# Side-chain swaps in a minibinder against a cyanobacterial metalloprotease

The target is a metalloprotease from Cyanophyceae, possibly a single domain of the protein.

Target sequence: MKRLKKLIVAAATAAVALSPIGAKAQSVEGAIEGVINYMTSLYEVNFNYVLEHQPTYSDCGVVTLAAFCPADNTVYINVEAVKGASDNPVFSLFVAAHETAHAVQWNLGIGGMDSGAVTIGTELQADCLAGDALSWMFSKLASVSGEEYEQMGYLVGLAAAQVGDYDYHDSAHHGTPEQRVSFALRGFAGENFQACLR

Starting binder sequence: DEVEEFIDEIRRVDPDADKLVRFLVIIYRAVKAGILSPEAGLELLEYLRRQVDNPEVLRVMDRFGEFVREEFADRLR

Here is the predicted structure of the unmutated complex.
């Protein structure tokens, strides 16, 4: 688990441009920023993101964990909340990828996001896009064994199940944890992010 | 064990199927851990199957599906 946490953070952090003022320590926040920037580049979309360490006001209300707010076209992540929500080292990255997938959906007009109505289909597509993004990011690691990659895939599935537990009160909008696991792993399969868009 | 046997067989009939092998392991682990039902695991296996064009690999994947069905029969409805 310690080596795996290091590898996961390294993959996502490598996607972030280095600052000449301060070498960014490899951190969960740097990894989250790496996920957001990777997905922005992959889909060629524009949106804002705010990484905070406490609840934050958005034009859509208070964000206590994470959200995409269409009203201000912004992804909000409470870094301390997502770090503390799970012992799963992939969890915070999956949450960031999922909310960023909503930003992608909004800006591309896909998944029903552009209608302002969030459905099960909207959420399951976001899980698929998140799994795909994480698969691509993890594939950039130079020395990952096949067993370590398999464990990362399992941890993506587990993260999807865990996120469903937090938001499962309305299955019409989020799907069951099992549905979310299935779609995240579908995306993680790697060569079918276009299938996520269908 | 039996999962390793399916993996070895796929690698013999298609040495380039390493990515597929890894996803079969991920599906098995997810079902065994309980984060997927056996039914959901079999649905995901079918999704992967539709992307395979080697009939020898497809035959092994079908046997892998039967193995999952039998291994977790007490959880199937």
């Amino acid at each position: 688990m310690k080596r795996l946490k290091k590898l996961i953070v390294a993959a996502a952090t490598a996607a972030v441009a280095l600052s000449p003022i301060g070498a960014k320590a490899q951190s969960v926040e740097g990894a989250i920023e790496g996920v957001i920037n990777y997905m922005t580049s992959l889909y060629e979309v524009n949106f804002n993101y705010v990484l905070e360490h406490q609840p934050t006001y958005s034009d859509c209300g208070v964000v206590t964990l994470a959200a995409f707010c269409p009203a201000d076209n912004t992804v909000y992540i409470n870094v301390e909340a997502v770090k503390g929500a799970s012992d799963n080292p992939v969890f915070s990255l999956f949450v960031a990828a999922h909310e960023t997938a909503h930003a992608v959906q909004w800006n591309l007009g896909i998944g029903g996001m552009d209608s302002g109505a969030v459905t099960i289909g909207t959420e399951l597509q976001a899980d698929c896009l998140a799994g795909d993004a994480l698969s691509w990011m993890f594939s950039k690691l130079a020395s990952v064994s096949g067993e370590e990659y398999e464990q990362m895939g399992y941890l993506v599935g587990l993260a999807a199940a865990q996120v469903g537990d937090y938001d499962y009160h309305d299955s019409a909008h989020h799907g069951t944890p099992e549905q979310r696991v299935s779609f995240a792993l579908r995306g993680f399969a790697g060569e079918n992010f276009q299938a996520c868009l269908r | 064990d039996e999962v390793e046997e399916f993996i070895d067989e796929i690698r013999r009939v298609d040495p380039d199927a390493d990515k597929l092998v890894r996803f079969l392991v991920i599906i098995y682990r997810a079902v065994k851990a309980g984060i997927l039902s056996p039914e959901a695991g079999l649905e995901l296996l079918e999704y992967l199957r539709r992307q395979v064009d080697n009939p020898e690999v497809l035959r092994v994947m079908d046997r892998f599906g039967e193995f999952v069905r039998e291994e977790f029969a007490d959880r199937l409805r």

Every structure and every statement about binding here comes from computed prediction, not from measurement.

## Round 1: position 22

Carrying R to N at position 22, the binder is predicted to bind far more weakly than the parent sequence, here the starting design. In the binder's second helix, R22 lies against target G146 and E150 and forms a salt bridge with E150. The variant cannot be placed on the target with confidence. Asparagine is uncharged and probably too short to replace that pairing.

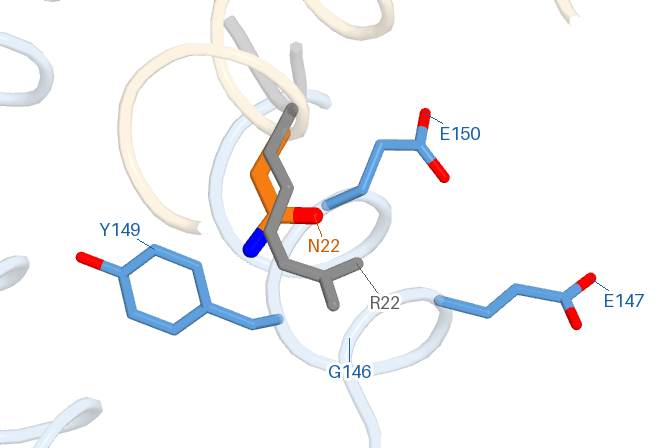
R to N at binder position 22 near target G146, E147, Y149 and E150, with the old side chain gray, the new one orange and the target's residues blue. In every panel, a dashed line is a polar contact in that particular model; the text follows the consensus of the predictions, so the two can differ.

## Round 2: position 19

Applied to the parent sequence, K to A at position 19 is predicted to disfavor binding. Binder K19, also in the second helix, donates a hydrogen bond to the backbone of target A189. Alanine has neither the length nor the donor group and keeps no stable contact, which likely explains the loss.

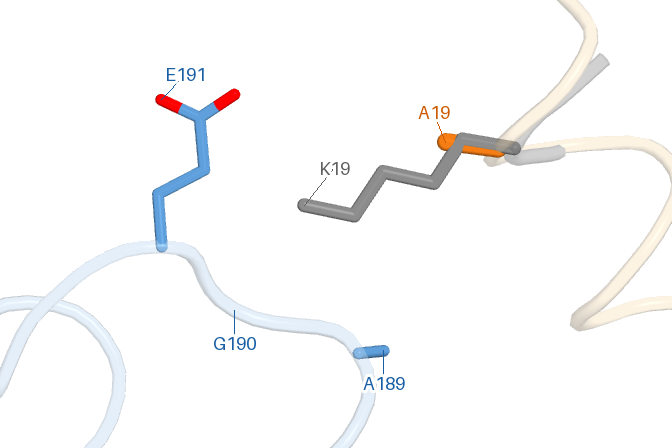
K to A at binder position 19, with target A189, G190 and E191.

## Round 3: position 22

Against the target, R to F at position 22 makes for a far worse binder in the prediction. No reliable binding arrangement emerges. Phenylalanine offers bulk, but it cannot replace the arginine's salt bridge to target E150 or donate a hydrogen bond, so size alone appears insufficient here. R22 stays.

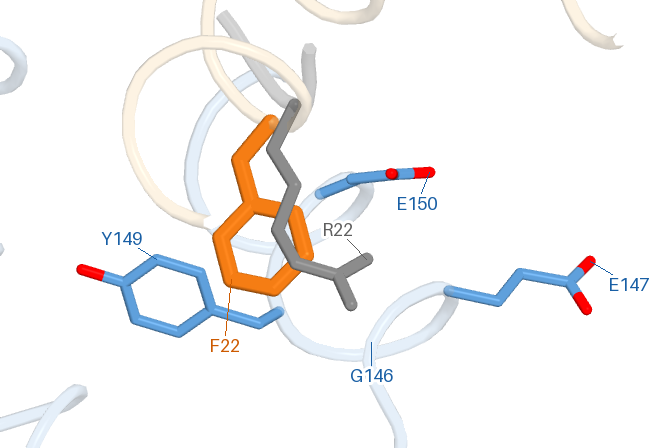
R to F at binder position 22, with target G146, E147, Y149 and E150.

## Round 4: position 47

In silico, Y to W at position 47 should raise affinity for the target. Y47, in the binder's third helix, rests on target R186. Tryptophan keeps that contact and extends to target A189, although binder R22 loses touch with target G146. The broader ring plausibly covers more of the surface around the arginine. W47 joins the parent sequence.

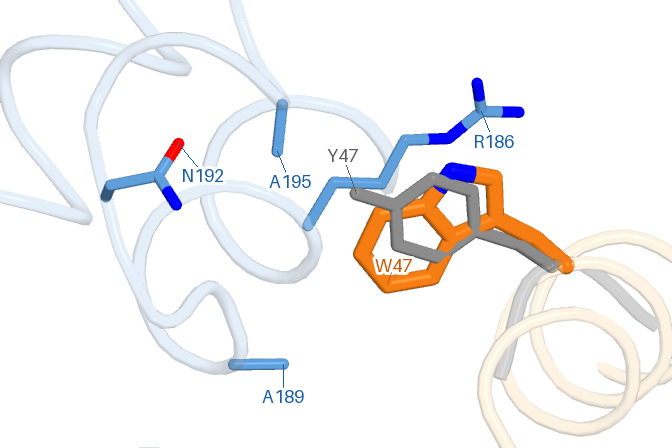
Y to W at binder position 47, with target R186, A189, N192 and A195.

## Round 5: position 44

The predicted verdict on L to V at position 44 is that binding worsens. L44, in the binder's third helix, sits against target L185 and R186. Valine touches S182 and R186 but no longer reaches L185. Gains elsewhere, including binder R22 against target G146 and binder W47 against target G190, do not compensate. The leucine-to-leucine contact seems to matter, and L44 is retained.

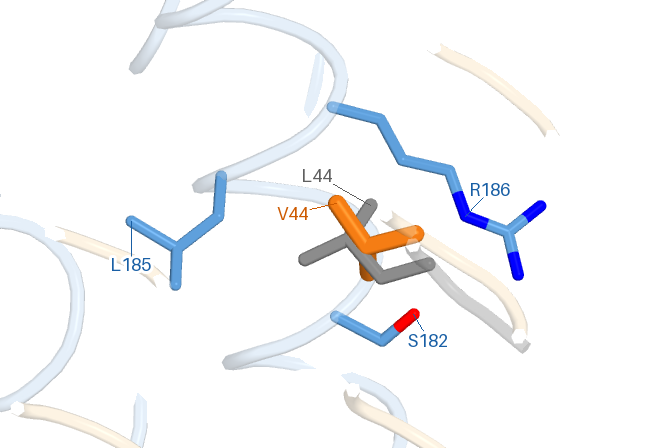
L to V at binder position 44, with target S182, L185 and R186.

## Round 6: position 30

With A to V at position 30, the binder is expected to hold the target more firmly. A30, in the binder's second helix, only grazes target Y154 and L185, whereas valine fits against both, apparently filling a hydrophobic gap. Binder R29 also settles on target Y154 and binder R22 on target G146, while binder I35 leaves target G157. V30 is carried forward alongside W47.

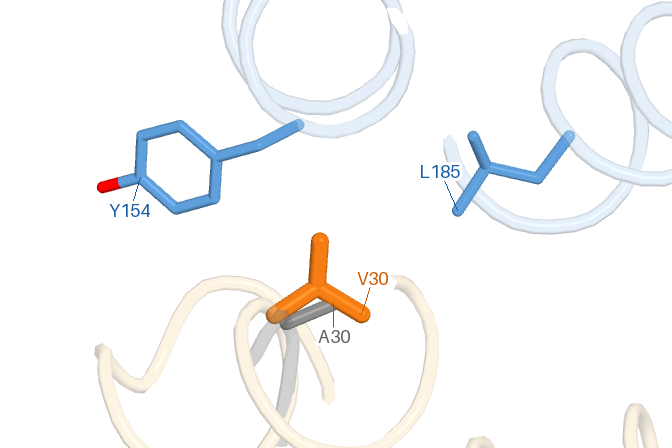
A to V at binder position 30, with target Y154 and L185.

## Round 7: position 23

Carrying F to M at position 23, the binder is predicted to bind better than the parent sequence. In that parent, F23 of the second helix contacts target L185 and A189, while methionine contacts F188 and A189. Binder K19 also gains hydrogen bonds to target S135 and the backbone of F188, and now lies against A189. The slimmer, more flexible methionine may let this end of the helix seat more closely. M23 joins V30 and W47 in the parent sequence.

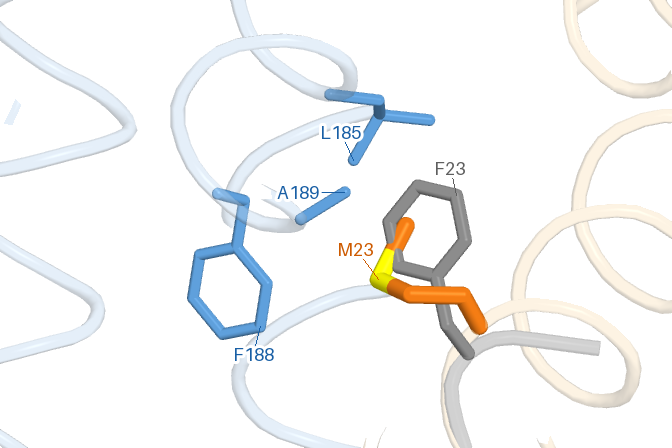
F to M at binder position 23, with target L185, F188 and A189.

## Round 8: position 36

Applied to the parent sequence, L to K at position 36 strongly disfavors predicted binding. L36, in the loop between the binder's second and third helices, lies against target E178 and V181. The lysine variant yields no dependable model of the complex, despite the acidic E178 nearby. A snug nonpolar fit may count for more here than an opposite charge, and L36 stays.

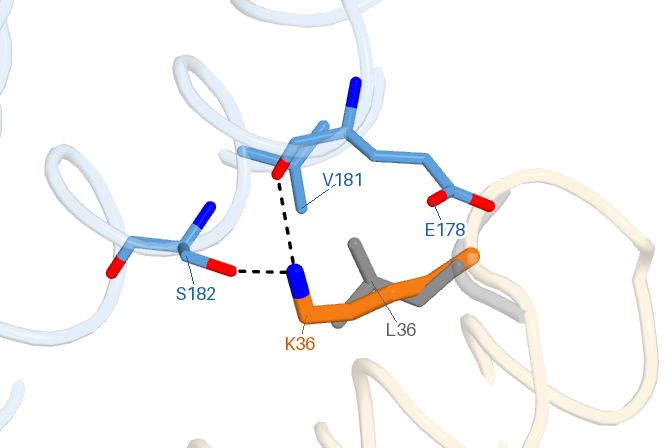
L to K at binder position 36, with target E178, V181 and S182.

## Round 9: position 29

Against the target, R to K at position 29 makes for an essentially unchanged binder in the prediction. R29, in the binder's second helix, hydrogen-bonds to target Q151 and rests on Y154. Lysine keeps only the Y154 contact, suggesting that the hydrogen bond contributes little. The swap is not adopted.

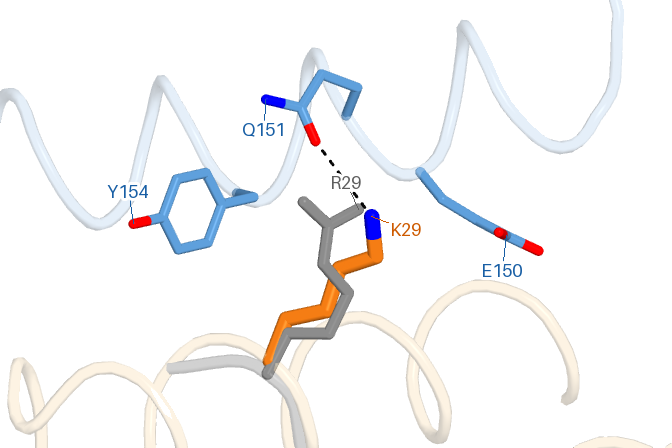
R to K at binder position 29, with target E150, Q151 and Y154.

## Round 10: position 29

In silico, R to N at position 29 should leave affinity for the target about the same. Asparagine also loses the bond to target Q151 and stays against Y154. Because it is short and neutral, neither length nor positive charge appears necessary here. The parent sequence keeps R29.

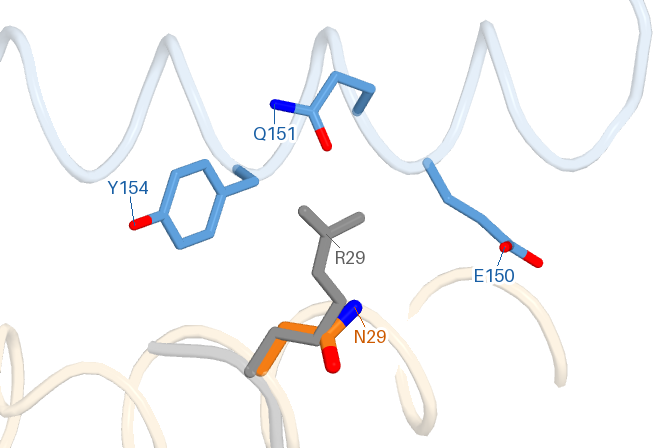
R to N at binder position 29, with target E150, Q151 and Y154.

## Round 11: position 40

The predicted verdict on A to G at position 40 is that binding holds steady. The methyl group of A40, early in the binder's third helix, meets target E178, which glycine scarcely reaches. That small contact seems dispensable, but removing it brings no benefit, so A40 remains.

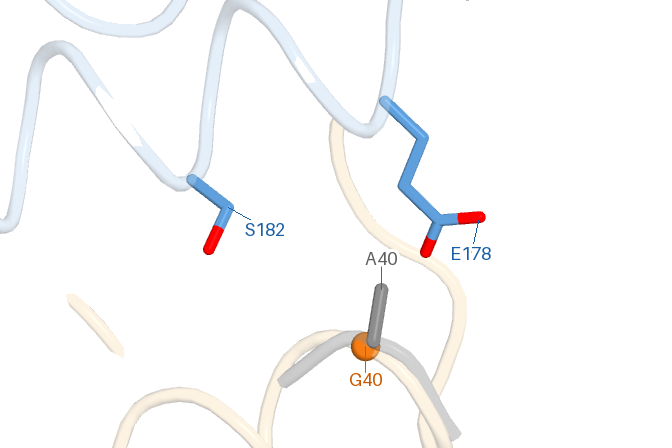
A to G at binder position 40, with target E178 and S182.

## Round 12: position 22

With R to H at position 22, the binder is expected to hold the target about as firmly as before. Histidine preserves the arginine's contacts with target G146, Y149 and E150, and replaces the salt bridge to E150 with a hydrogen bond. A sizeable polar side chain that reaches E150 may therefore suffice. However, asparagine and phenylalanine were tried in the starting design, so the later swaps could also contribute to this tolerance. R22 is kept.

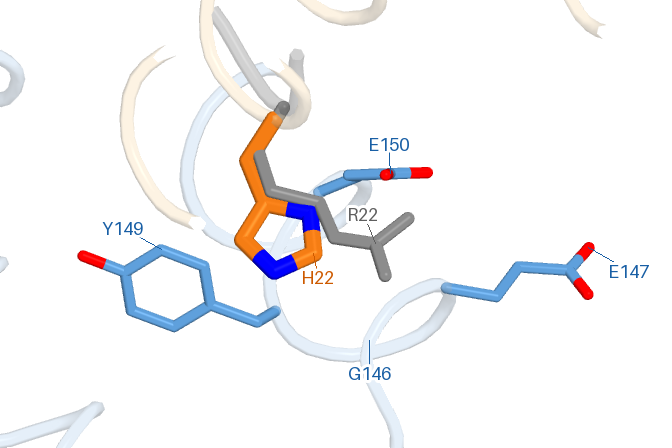
R to H at binder position 22, with target G146, E147, Y149 and E150.

## Round 13: position 25

Carrying V to H at position 25, the binder is about level with the parent sequence in predicted binding. V25, in the binder's second helix, touches target E150, and histidine adds a hydrogen bond to that contact. Binder R29 gains a salt bridge to E150, while binder R22 gains a hydrogen bond to the backbone of target G146 and leaves Y149. The new polar bonds may merely repay the cost of displacing water. V25 stays.

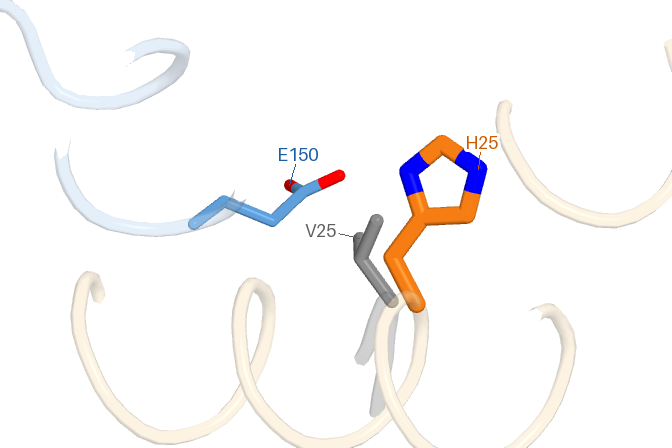
V to H at binder position 25, with target E150.

## Round 14: position 26

Applied to the parent sequence, I to E at position 26 is predicted to disfavor binding severely. I26, in the middle of the binder's second helix, nestles among target E150, G153, L185 and F188. The variant finds no convincing placement. Glutamate would bury a negative charge in a largely nonpolar pocket beside the acidic E150, a likely reason for the loss.

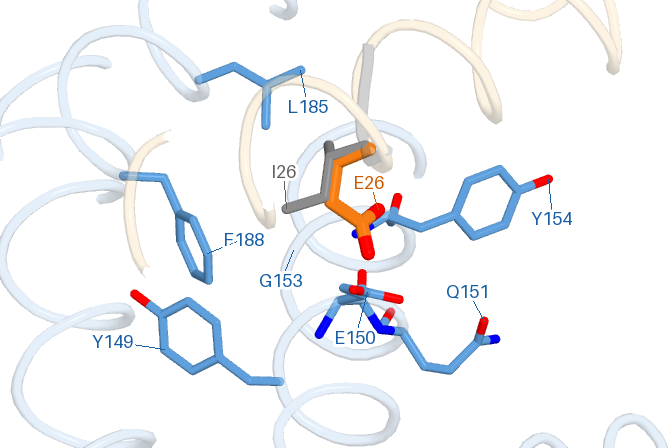
I to E at binder position 26, with the variant laid onto the earlier design's pose near target E150, G153, L185 and F188.

## Round 15: position 47

Against the target, W to Y at position 47 makes for a binder of much the same predicted strength. Tryptophan now lies on target R186 and A195, and the restored tyrosine touches only R186. The advantage of tryptophan in round 4 thus does not reappear with V30 and M23 present, and the contacts do not explain why. W47 remains in the parent sequence.

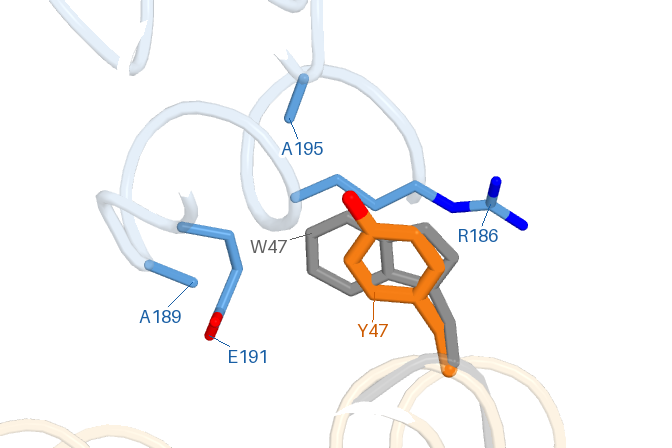
W to Y at binder position 47, with target R186, A189, E191 and A195.

## Round 16: position 8

In silico, D to E at position 8 should not appreciably alter affinity for the target. This position is in the binder's first helix, and neither residue makes a lasting contact with the target. The swap conserves charge away from the interface and is not carried forward.

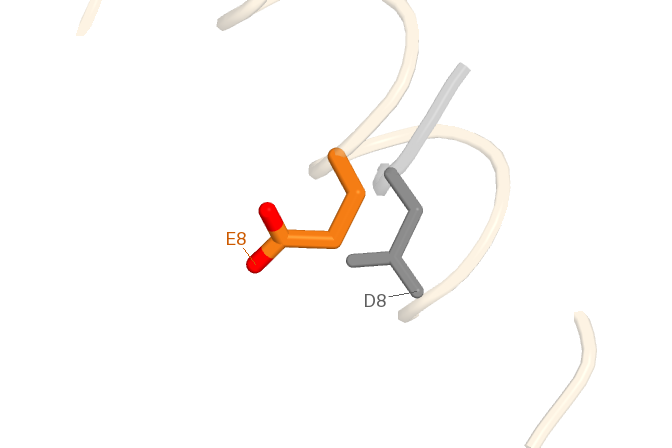
D to E at binder position 8, with no target residue close enough to be drawn.

## Round 17: position 26

The predicted verdict on I to Y at position 26 is that binding worsens sharply. The complex can no longer be modelled with confidence. Tyrosine's rigid ring and hydroxyl probably do not fit the space that isoleucine fills between target G153, L185 and F188. Together with round 14, this suggests that the pocket selects for both shape and nonpolar character. I26 is retained.

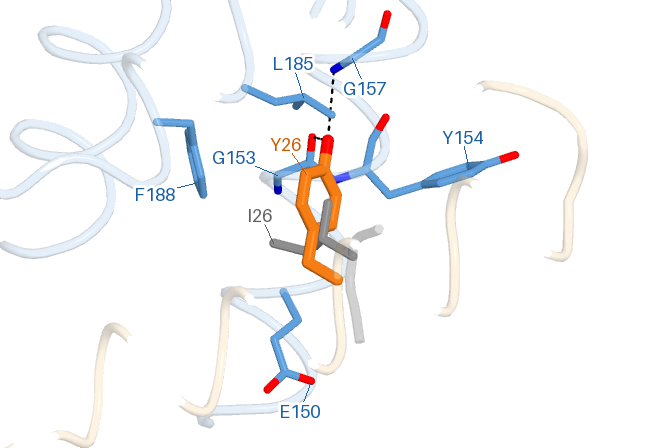
I to Y at binder position 26, with target E150, G153, Y154, L185 and F188.

## Round 18: position 36

With L to E at position 36, the binder is expected to hold the target less firmly. Glutamate keeps the leucine's contacts with target E178 and V181 and adds hydrogen bonds to the side chain and backbone of S182. However, binder S37 loses its side-chain and backbone hydrogen bonds to E178, perhaps because the adjacent negative charges repel. Both charges tried here fare worse than leucine, which stays.

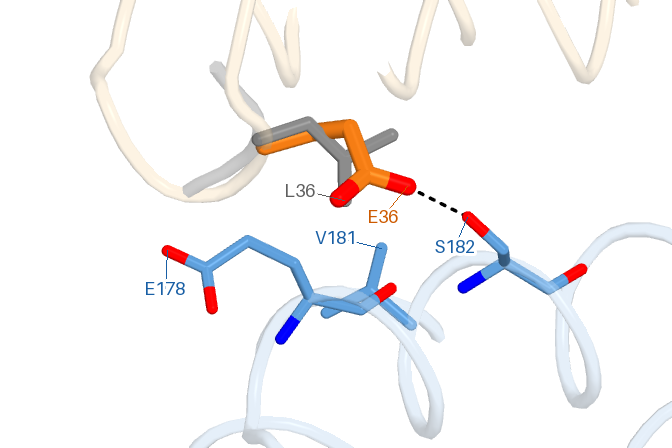
L to E at binder position 36, with target E178, V181 and S182.

## The best design and what the target favors

The best design carries F to M at position 23, A to V at position 30 and Y to W at position 47. Its interface is modelled with confidence, and it is predicted to bind far better than the starting design.

Final binder sequence: DEVEEFIDEIRRVDPDADKLVRMLVIIYRVVKAGILSPEAGLELLEWLRRQVDNPEVLRVMDRFGEFVREEFADRLR

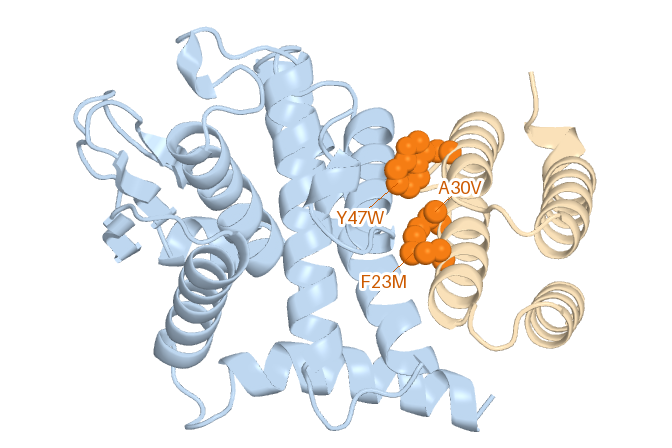
The final complex, with the target pale blue, the binder pale orange and the side chains that differ from the start shown as orange spheres.

The predictions favor closely fitted nonpolar side chains around target Y154, L185 and F188. On the binder, that means isoleucine at 26, valine rather than alanine at 30, methionine rather than phenylalanine at 23, and leucine at 44 to reach target L185. Binder position 36 prefers leucine against target V181, while position 47 accommodates either aromatic ring tried on target R186, with tryptophan ahead in only one setting. Binder A33 and I35 also cover target Y154, but are untested.

Around this core, the predictions favor lysine at binder position 19 to reach the target backbone from F188 to G190. They also favor arginine at 22 to engage target E150, with histidine tolerated in the best design, and appear to favor preserving the bonds from binder S37 to target E178. Binder positions 8, 25, 29 and 40 accept the swaps tried, without gain.

The changes to avoid in the binder are a negative charge or a bulky ring at 26, either charge at 36, shorter side chains at 19 and 44, and asparagine or phenylalanine at 22. In these models, the gains come with better nonpolar fit, and extra hydrogen bonds alone do not assure stronger predicted binding.